The starting design is a nanobody that lays its long CDR3 loop against the strands of a ferredoxin from Candidatus Collierbacteria. All structures and shifts in binding described here are computed predictions, not measurements.

Target: MSDPRLKRKFIVSIDPERCIGCGSCESISELIFKLNEKGVAEVRSQDGDDEDKLLAAQSCPTNAIKVVDLETGEVQWPKVKIQKGGEEGEE

Starting nanobody: QVQLVESGGGLVQPGGSLRLSCAASGSSSSQTVRGWYRQAPGKQRELVAHIFSSGYTNYADSVKGRFTISRDNAKNTVYLQMNSLKPEDTAVYYCNEISYSNYFDYDEDGGLYFSWGQGTQVTVSS

Numbering runs sequentially along each chain. The binder's N102 and F104 form backbone hydrogen bonds with target I14, while its V33, H50, F52, I98, L112 and F114 gather around target L70. In CDR2, binder Y56 meets target R8.

## Mutant 1: position 107

D107→E, in CDR3, is predicted to leave binding about the same. Neither acid makes lasting contact with the target, and the starting design stays.

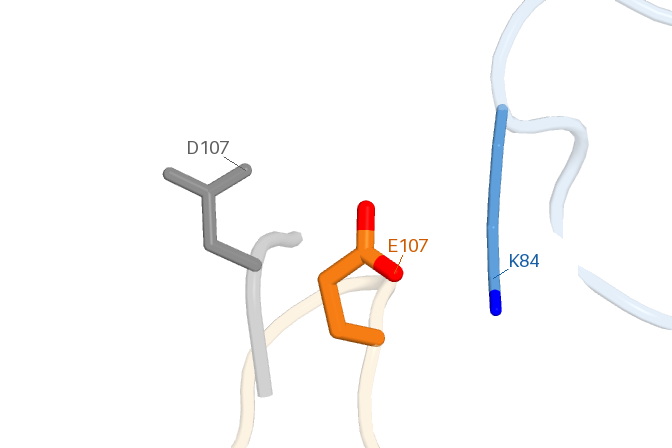
D107→E near target K84, with the old binder laid onto the new pose (old side chain gray, new orange, target residues blue). Only one of the repeated predictions is pictured each time, with dashes for its possible hydrogen bonds; some don't hold up in repeat predictions, and the text doesn't count them.

## Mutant 2: positions 33, 52 and 106

Together, V33→P, F52→Y and Y106→R are predicted to weaken binding. The original residues touch target L70, R8 and K84. The mutant cannot be placed reliably, so its contacts offer no explanation.

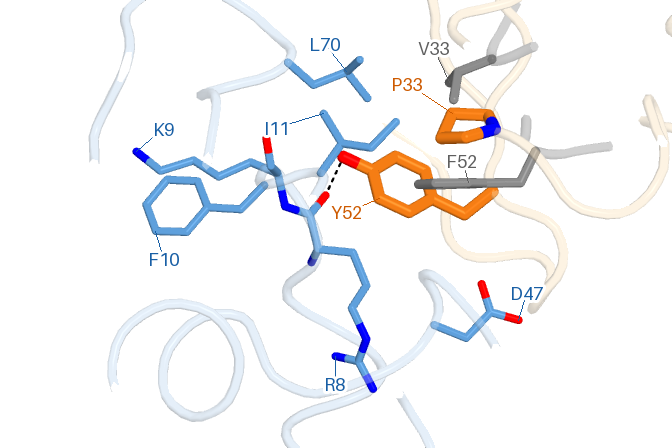
F52→Y and V33→P with target R8, I11 and L70.

## Mutant 3: position 52

F52→S alone is predicted to be harmful. The new pose is uncertain, but serine is probably too small and polar to replace a ring lying against target R8 and L70.

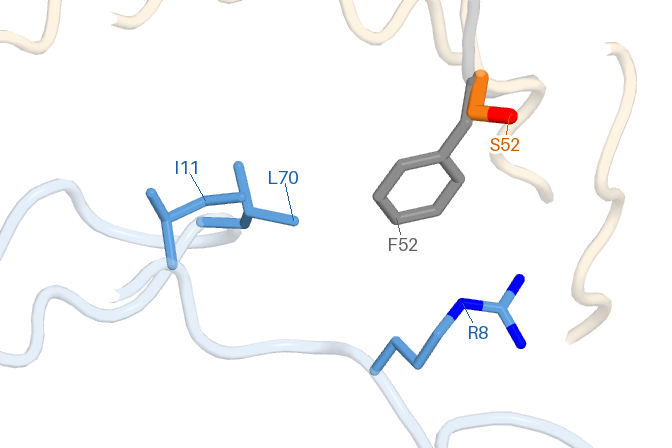
F52→S with target R8, I11 and L70.

## Mutant 4: positions 56 and 105

Y56→S with D105→S is predicted to strengthen binding. Position 56 still touches target R8 but now hydrogen-bonds to target D47 instead, while the backbone of binder T57 gains a bond to R8. Position 105 only grazes target D15 either way. A smaller residue may let CDR2 settle closer, though neither change is tested alone. Both carry forward.

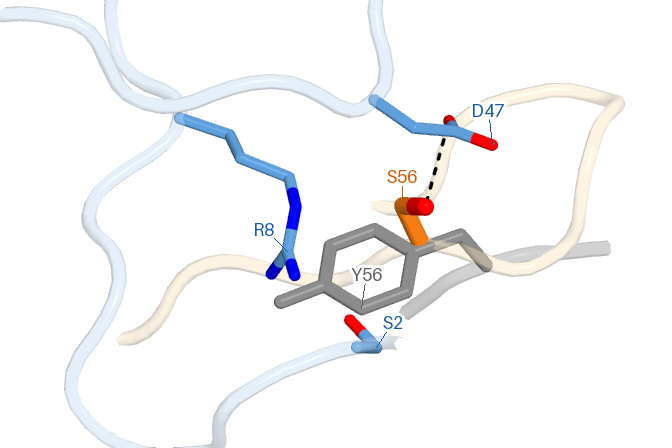
Y56→S with target R8 and D47.

## Mutant 5: positions 52 and 104

Compared with the best design so far, F52→Q plus F104→L is predicted to weaken binding greatly. One lost ring covers target R8, Q46 and L70; the other spans target S13 to D15 and A64 to K66. No dependable pose emerges, and either loss could matter.

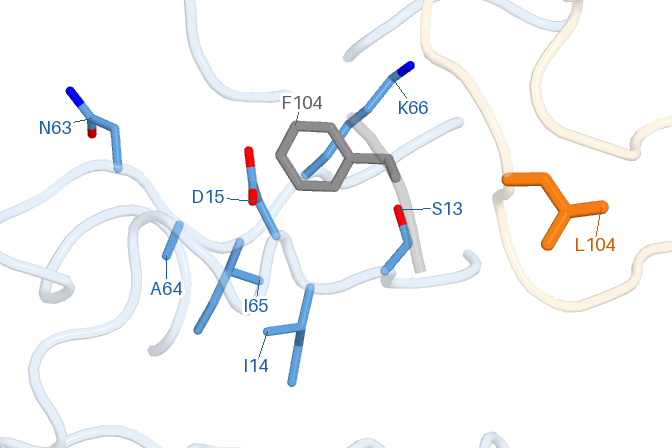
F104→L, laid onto the earlier design's pose, with target I14, A64 and K66.

## Mutant 6: position 102

N102→G is predicted to be very harmful. Asparagine rests against target V43 and hydrogen-bonds to target Q46. The mutant's placement is unclear, but glycine removes that side chain and may loosen the backbone that pairs with target I14.

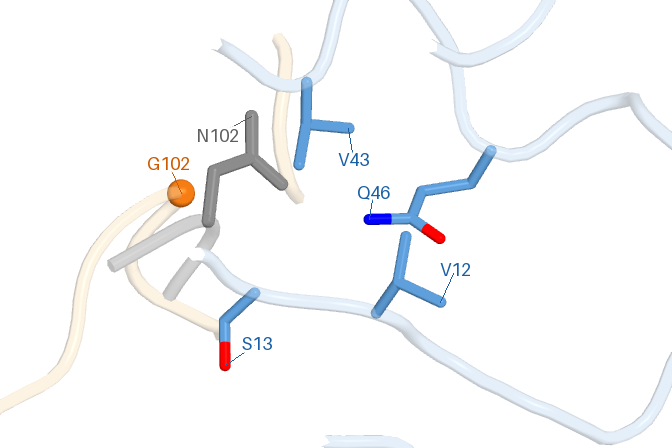
N102→G with target V43 and Q46.

## Mutant 7: position 102 again

N102→P is predicted to weaken binding. Proline keeps the backbone bond to target I14 and the contact with V43, and binder Y106 newly reaches target P78. The hydrogen bond to target Q46 disappears, however, a plausible cost of both proline and glycine.

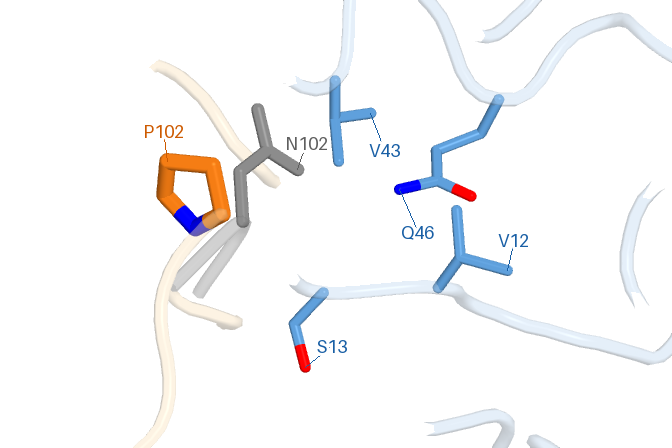
N102→P with target V43 and Q46.

## Mutant 8: positions 57, 101 and 105

Combining T57→S, S101→T and S105→R is predicted to weaken binding sharply. Beforehand, T57 bonds to target R8 through its backbone, and the two serines merely brush the target. With no trustworthy new pose, these contacts don't explain the loss.

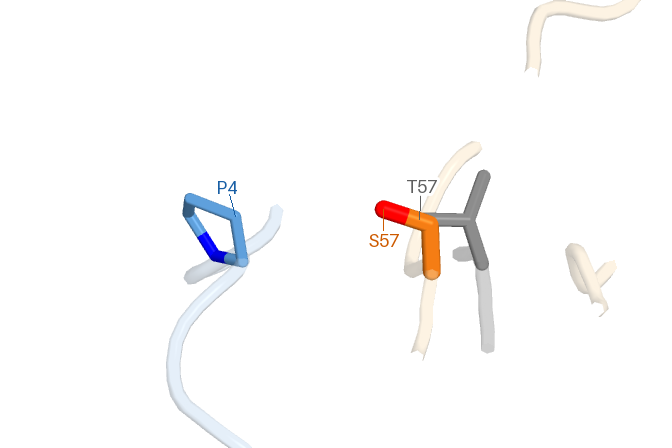
T57→S with target P4.

## Mutant 9: positions 54, 100 and 106

S54→P, Y100→N and Y106→F are predicted to do substantial harm, and leave the pose unresolved. Proline lacks the hydroxyl S54 can offer target D47, and asparagine lacks the ring Y100 lays on target I11 and Q46. Position 106, previously against target R18, stays aromatic. No single change can be blamed.

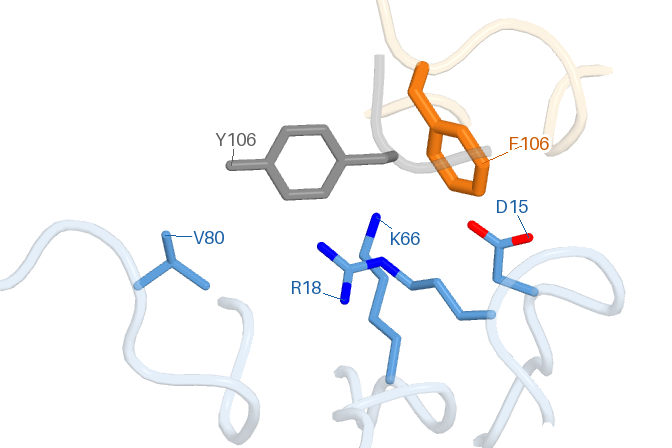
Y106→F, laid onto the earlier design's pose, with target D15 and R18.

## Mutant 10: positions 52, 56 and 101

With F52→W, S56→Y and S101→G, binding is predicted to be much weaker. Larger rings might crowd target R8 and D47, and glycine might slacken CDR3, but the modelled complex is too uncertain to tell.

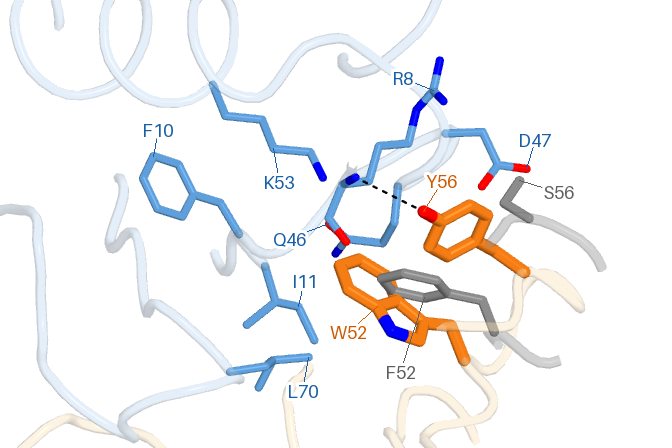
F52→W and S56→Y with target R8, D47 and L70.

## Mutant 11: positions 52 and 104 again

F52→L with F104→L is predicted to be very harmful. The mutant finds no clear placement. Since leucine is still hydrophobic, at least one of the patches around target L70 and I14 may need a ring's size or flat shape.

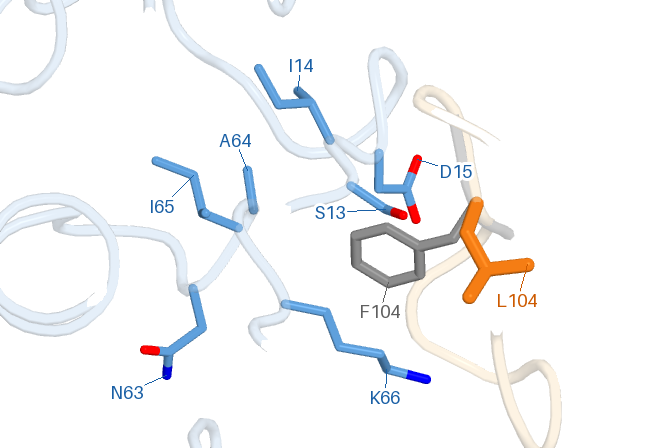
F104→L with target I14, A64 and K66.

## Mutant 12: positions 56, 103 and 114

S56→A, Y103→T and F114→Y together are predicted to be helpful. Where F114 only skims target L70, tyrosine hydrogen-bonds to the backbone of target L70 and G73. A56 trades a hydrogen bond with target D47 for simple packing, and T103 gives up most of the contact with target P16. The new hydroxyl is a likely contributor, though it isn't isolated here. All three changes join the best design so far.

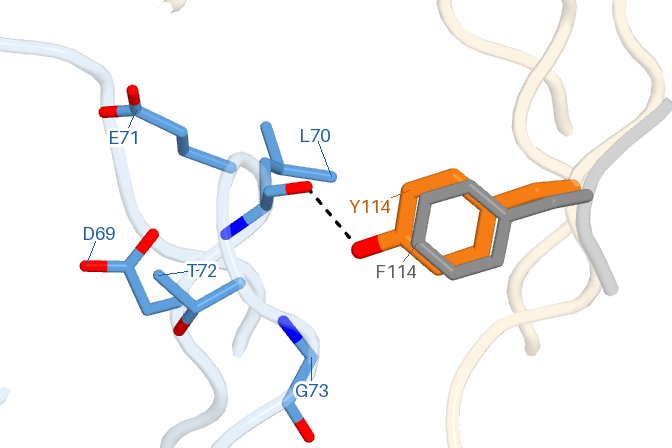
F114→Y with target L70 and G73.

## Mutant 13: positions 31, 56 and 58

Q31→N, A56→R and N58→D are predicted to be harmless but bring no gain, and are not kept. R56 bonds to the backbone of target Q46 and forms a salt bridge with target D50, yet sits near the positive target K53. D58 shifts from target R8 to K9, framework contacts with target L70 and E71 are lost, and position 31 stays unengaged. Gains and losses may cancel.

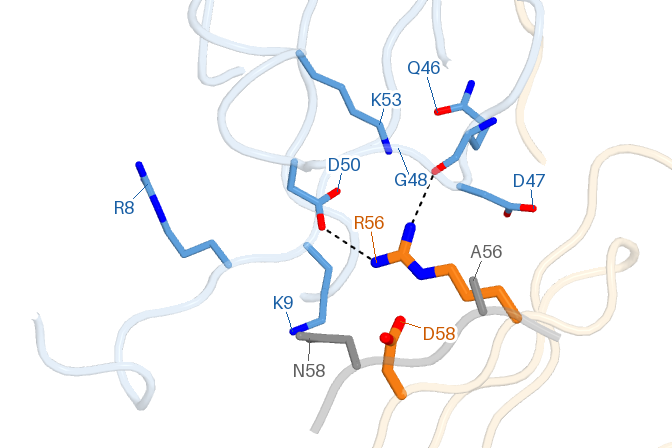
A56→R and N58→D with target R8, K9, D50 and K53.

## Mutant 14: positions 52, 106 and 112

The trio F52→L, Y106→L and L112→I is predicted to weaken binding severely. By now Y106 touches target D15, R18, P78 and I82 and bonds to the backbone of target N63, while L112 meets target V68 and L70. Losing two well-connected rings is a plausible cause, but the new contacts can't be established.

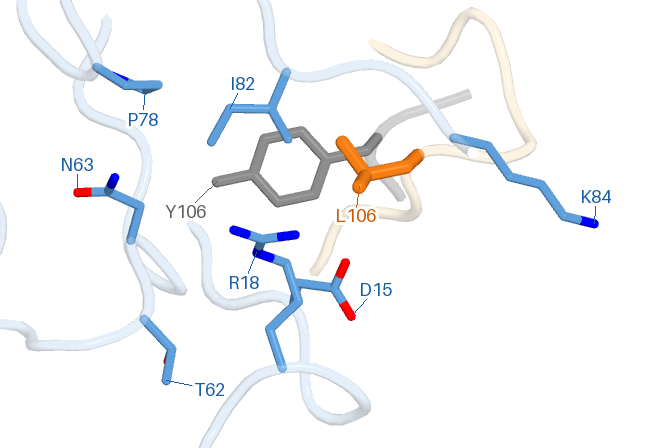
Y106→L with target D15, R18, N63 and P78.

## Mutant 15: position 107 again

D107→E, made on the best design so far, is predicted to strengthen binding and is kept. The residue itself only exchanges a glancing contact with target K84 for one with Q83, but binder D109 gains a salt bridge to target K66. As the same change is neutral in the starting design, the benefit seems indirect and dependent on its surroundings.

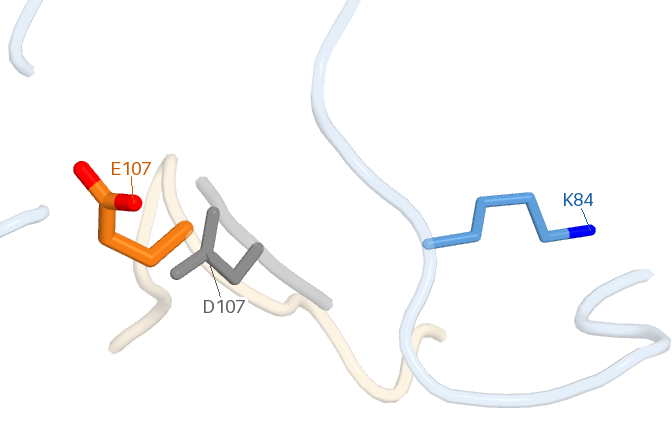
D107→E near target K84.

## Mutant 16: position 110

G110→S is predicted to be harmful. Unlike glycine, serine makes a backbone hydrogen bond to target K66, and binder D109 gains one too. But binder Y106 loses its hold on target D15 and P78, suggesting a loop shift that costs more than it earns.

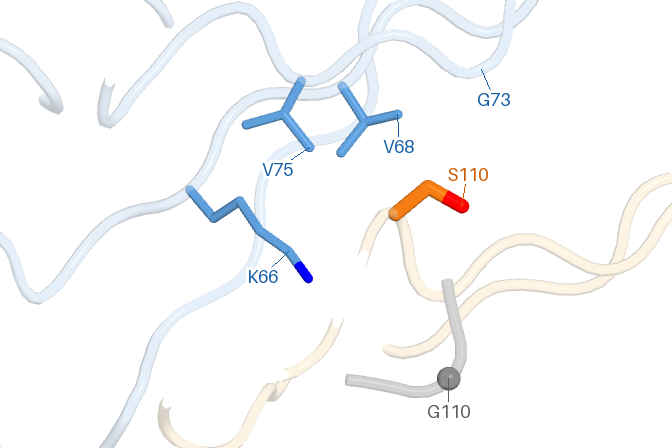
G110→S with target K66 and V68, the old binder laid onto the new pose.

## Mutant 17: position 114

For Y114→L, the prediction is much weaker binding. Leucine loses the hydrogen bonds to target L70 and G73 and finds nothing stable in their place, while binder Y106 stops packing against target D15. This single change supports the case for tyrosine here.

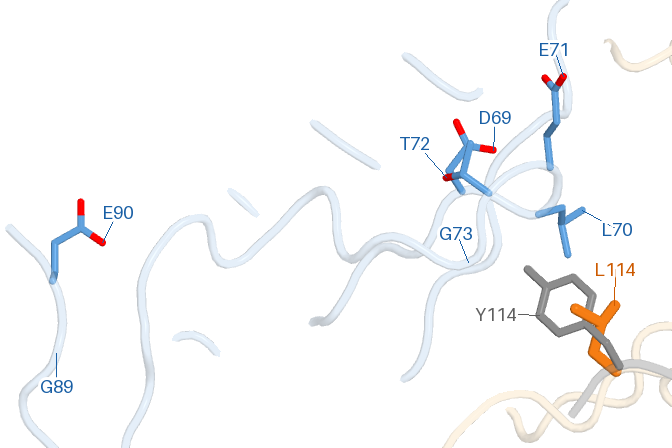
Y114→L with target L70 and G73.

## Mutant 18: position 108

E108→V is predicted to make little difference and is not kept. Both residues only brush target Q83 and G85, which may be why the charge is dispensable.

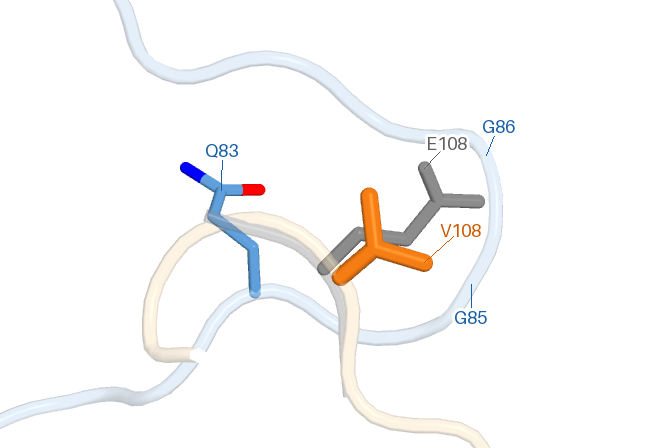
E108→V with target Q83 and G85.

## What this target wants

The overall best is mutant 15, predicted to bind far better than the start, with a confidently modelled interface. It carries Y56→A, Y103→T, D105→S, D107→E and F114→Y.

Final nanobody: QVQLVESGGGLVQPGGSLRLSCAASGSSSSQTVRGWYRQAPGKQRELVAHIFSSGATNYADSVKGRFTISRDNAKNTVYLQMNSLKPEDTAVYYCNEISYSNTFSYEEDGGLYYSWGQGTQVTVSS

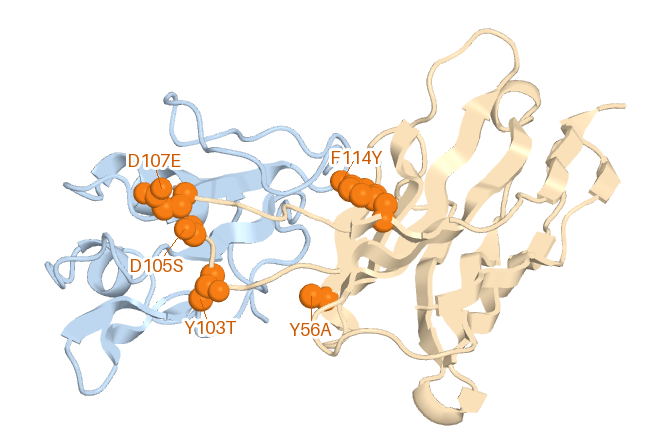
The final complex, with the target pale blue, the binder pale orange and side chains that differ from the start as orange spheres.

The predictions favor a CDR3 whose backbone pairs with target I14, with asparagine at 102 to reach target Q46 and tyrosine at 114 to bond to the backbone of target L70 and G73. They also favor phenylalanine at 52, against target R8 and L70. The binder's Y100, F104 and Y106 look worth keeping, though each is only changed alongside other residues.

A small residue at binder position 56 accompanies the gains near target R8 and D47, and glutamate at 107 is favored when binder D109 can pair with target K66. The predictions argue against serine at 52, glycine or proline at 102, leucine at 114, and serine for G110, where new hydrogen bonds come with the loss of neighboring contacts.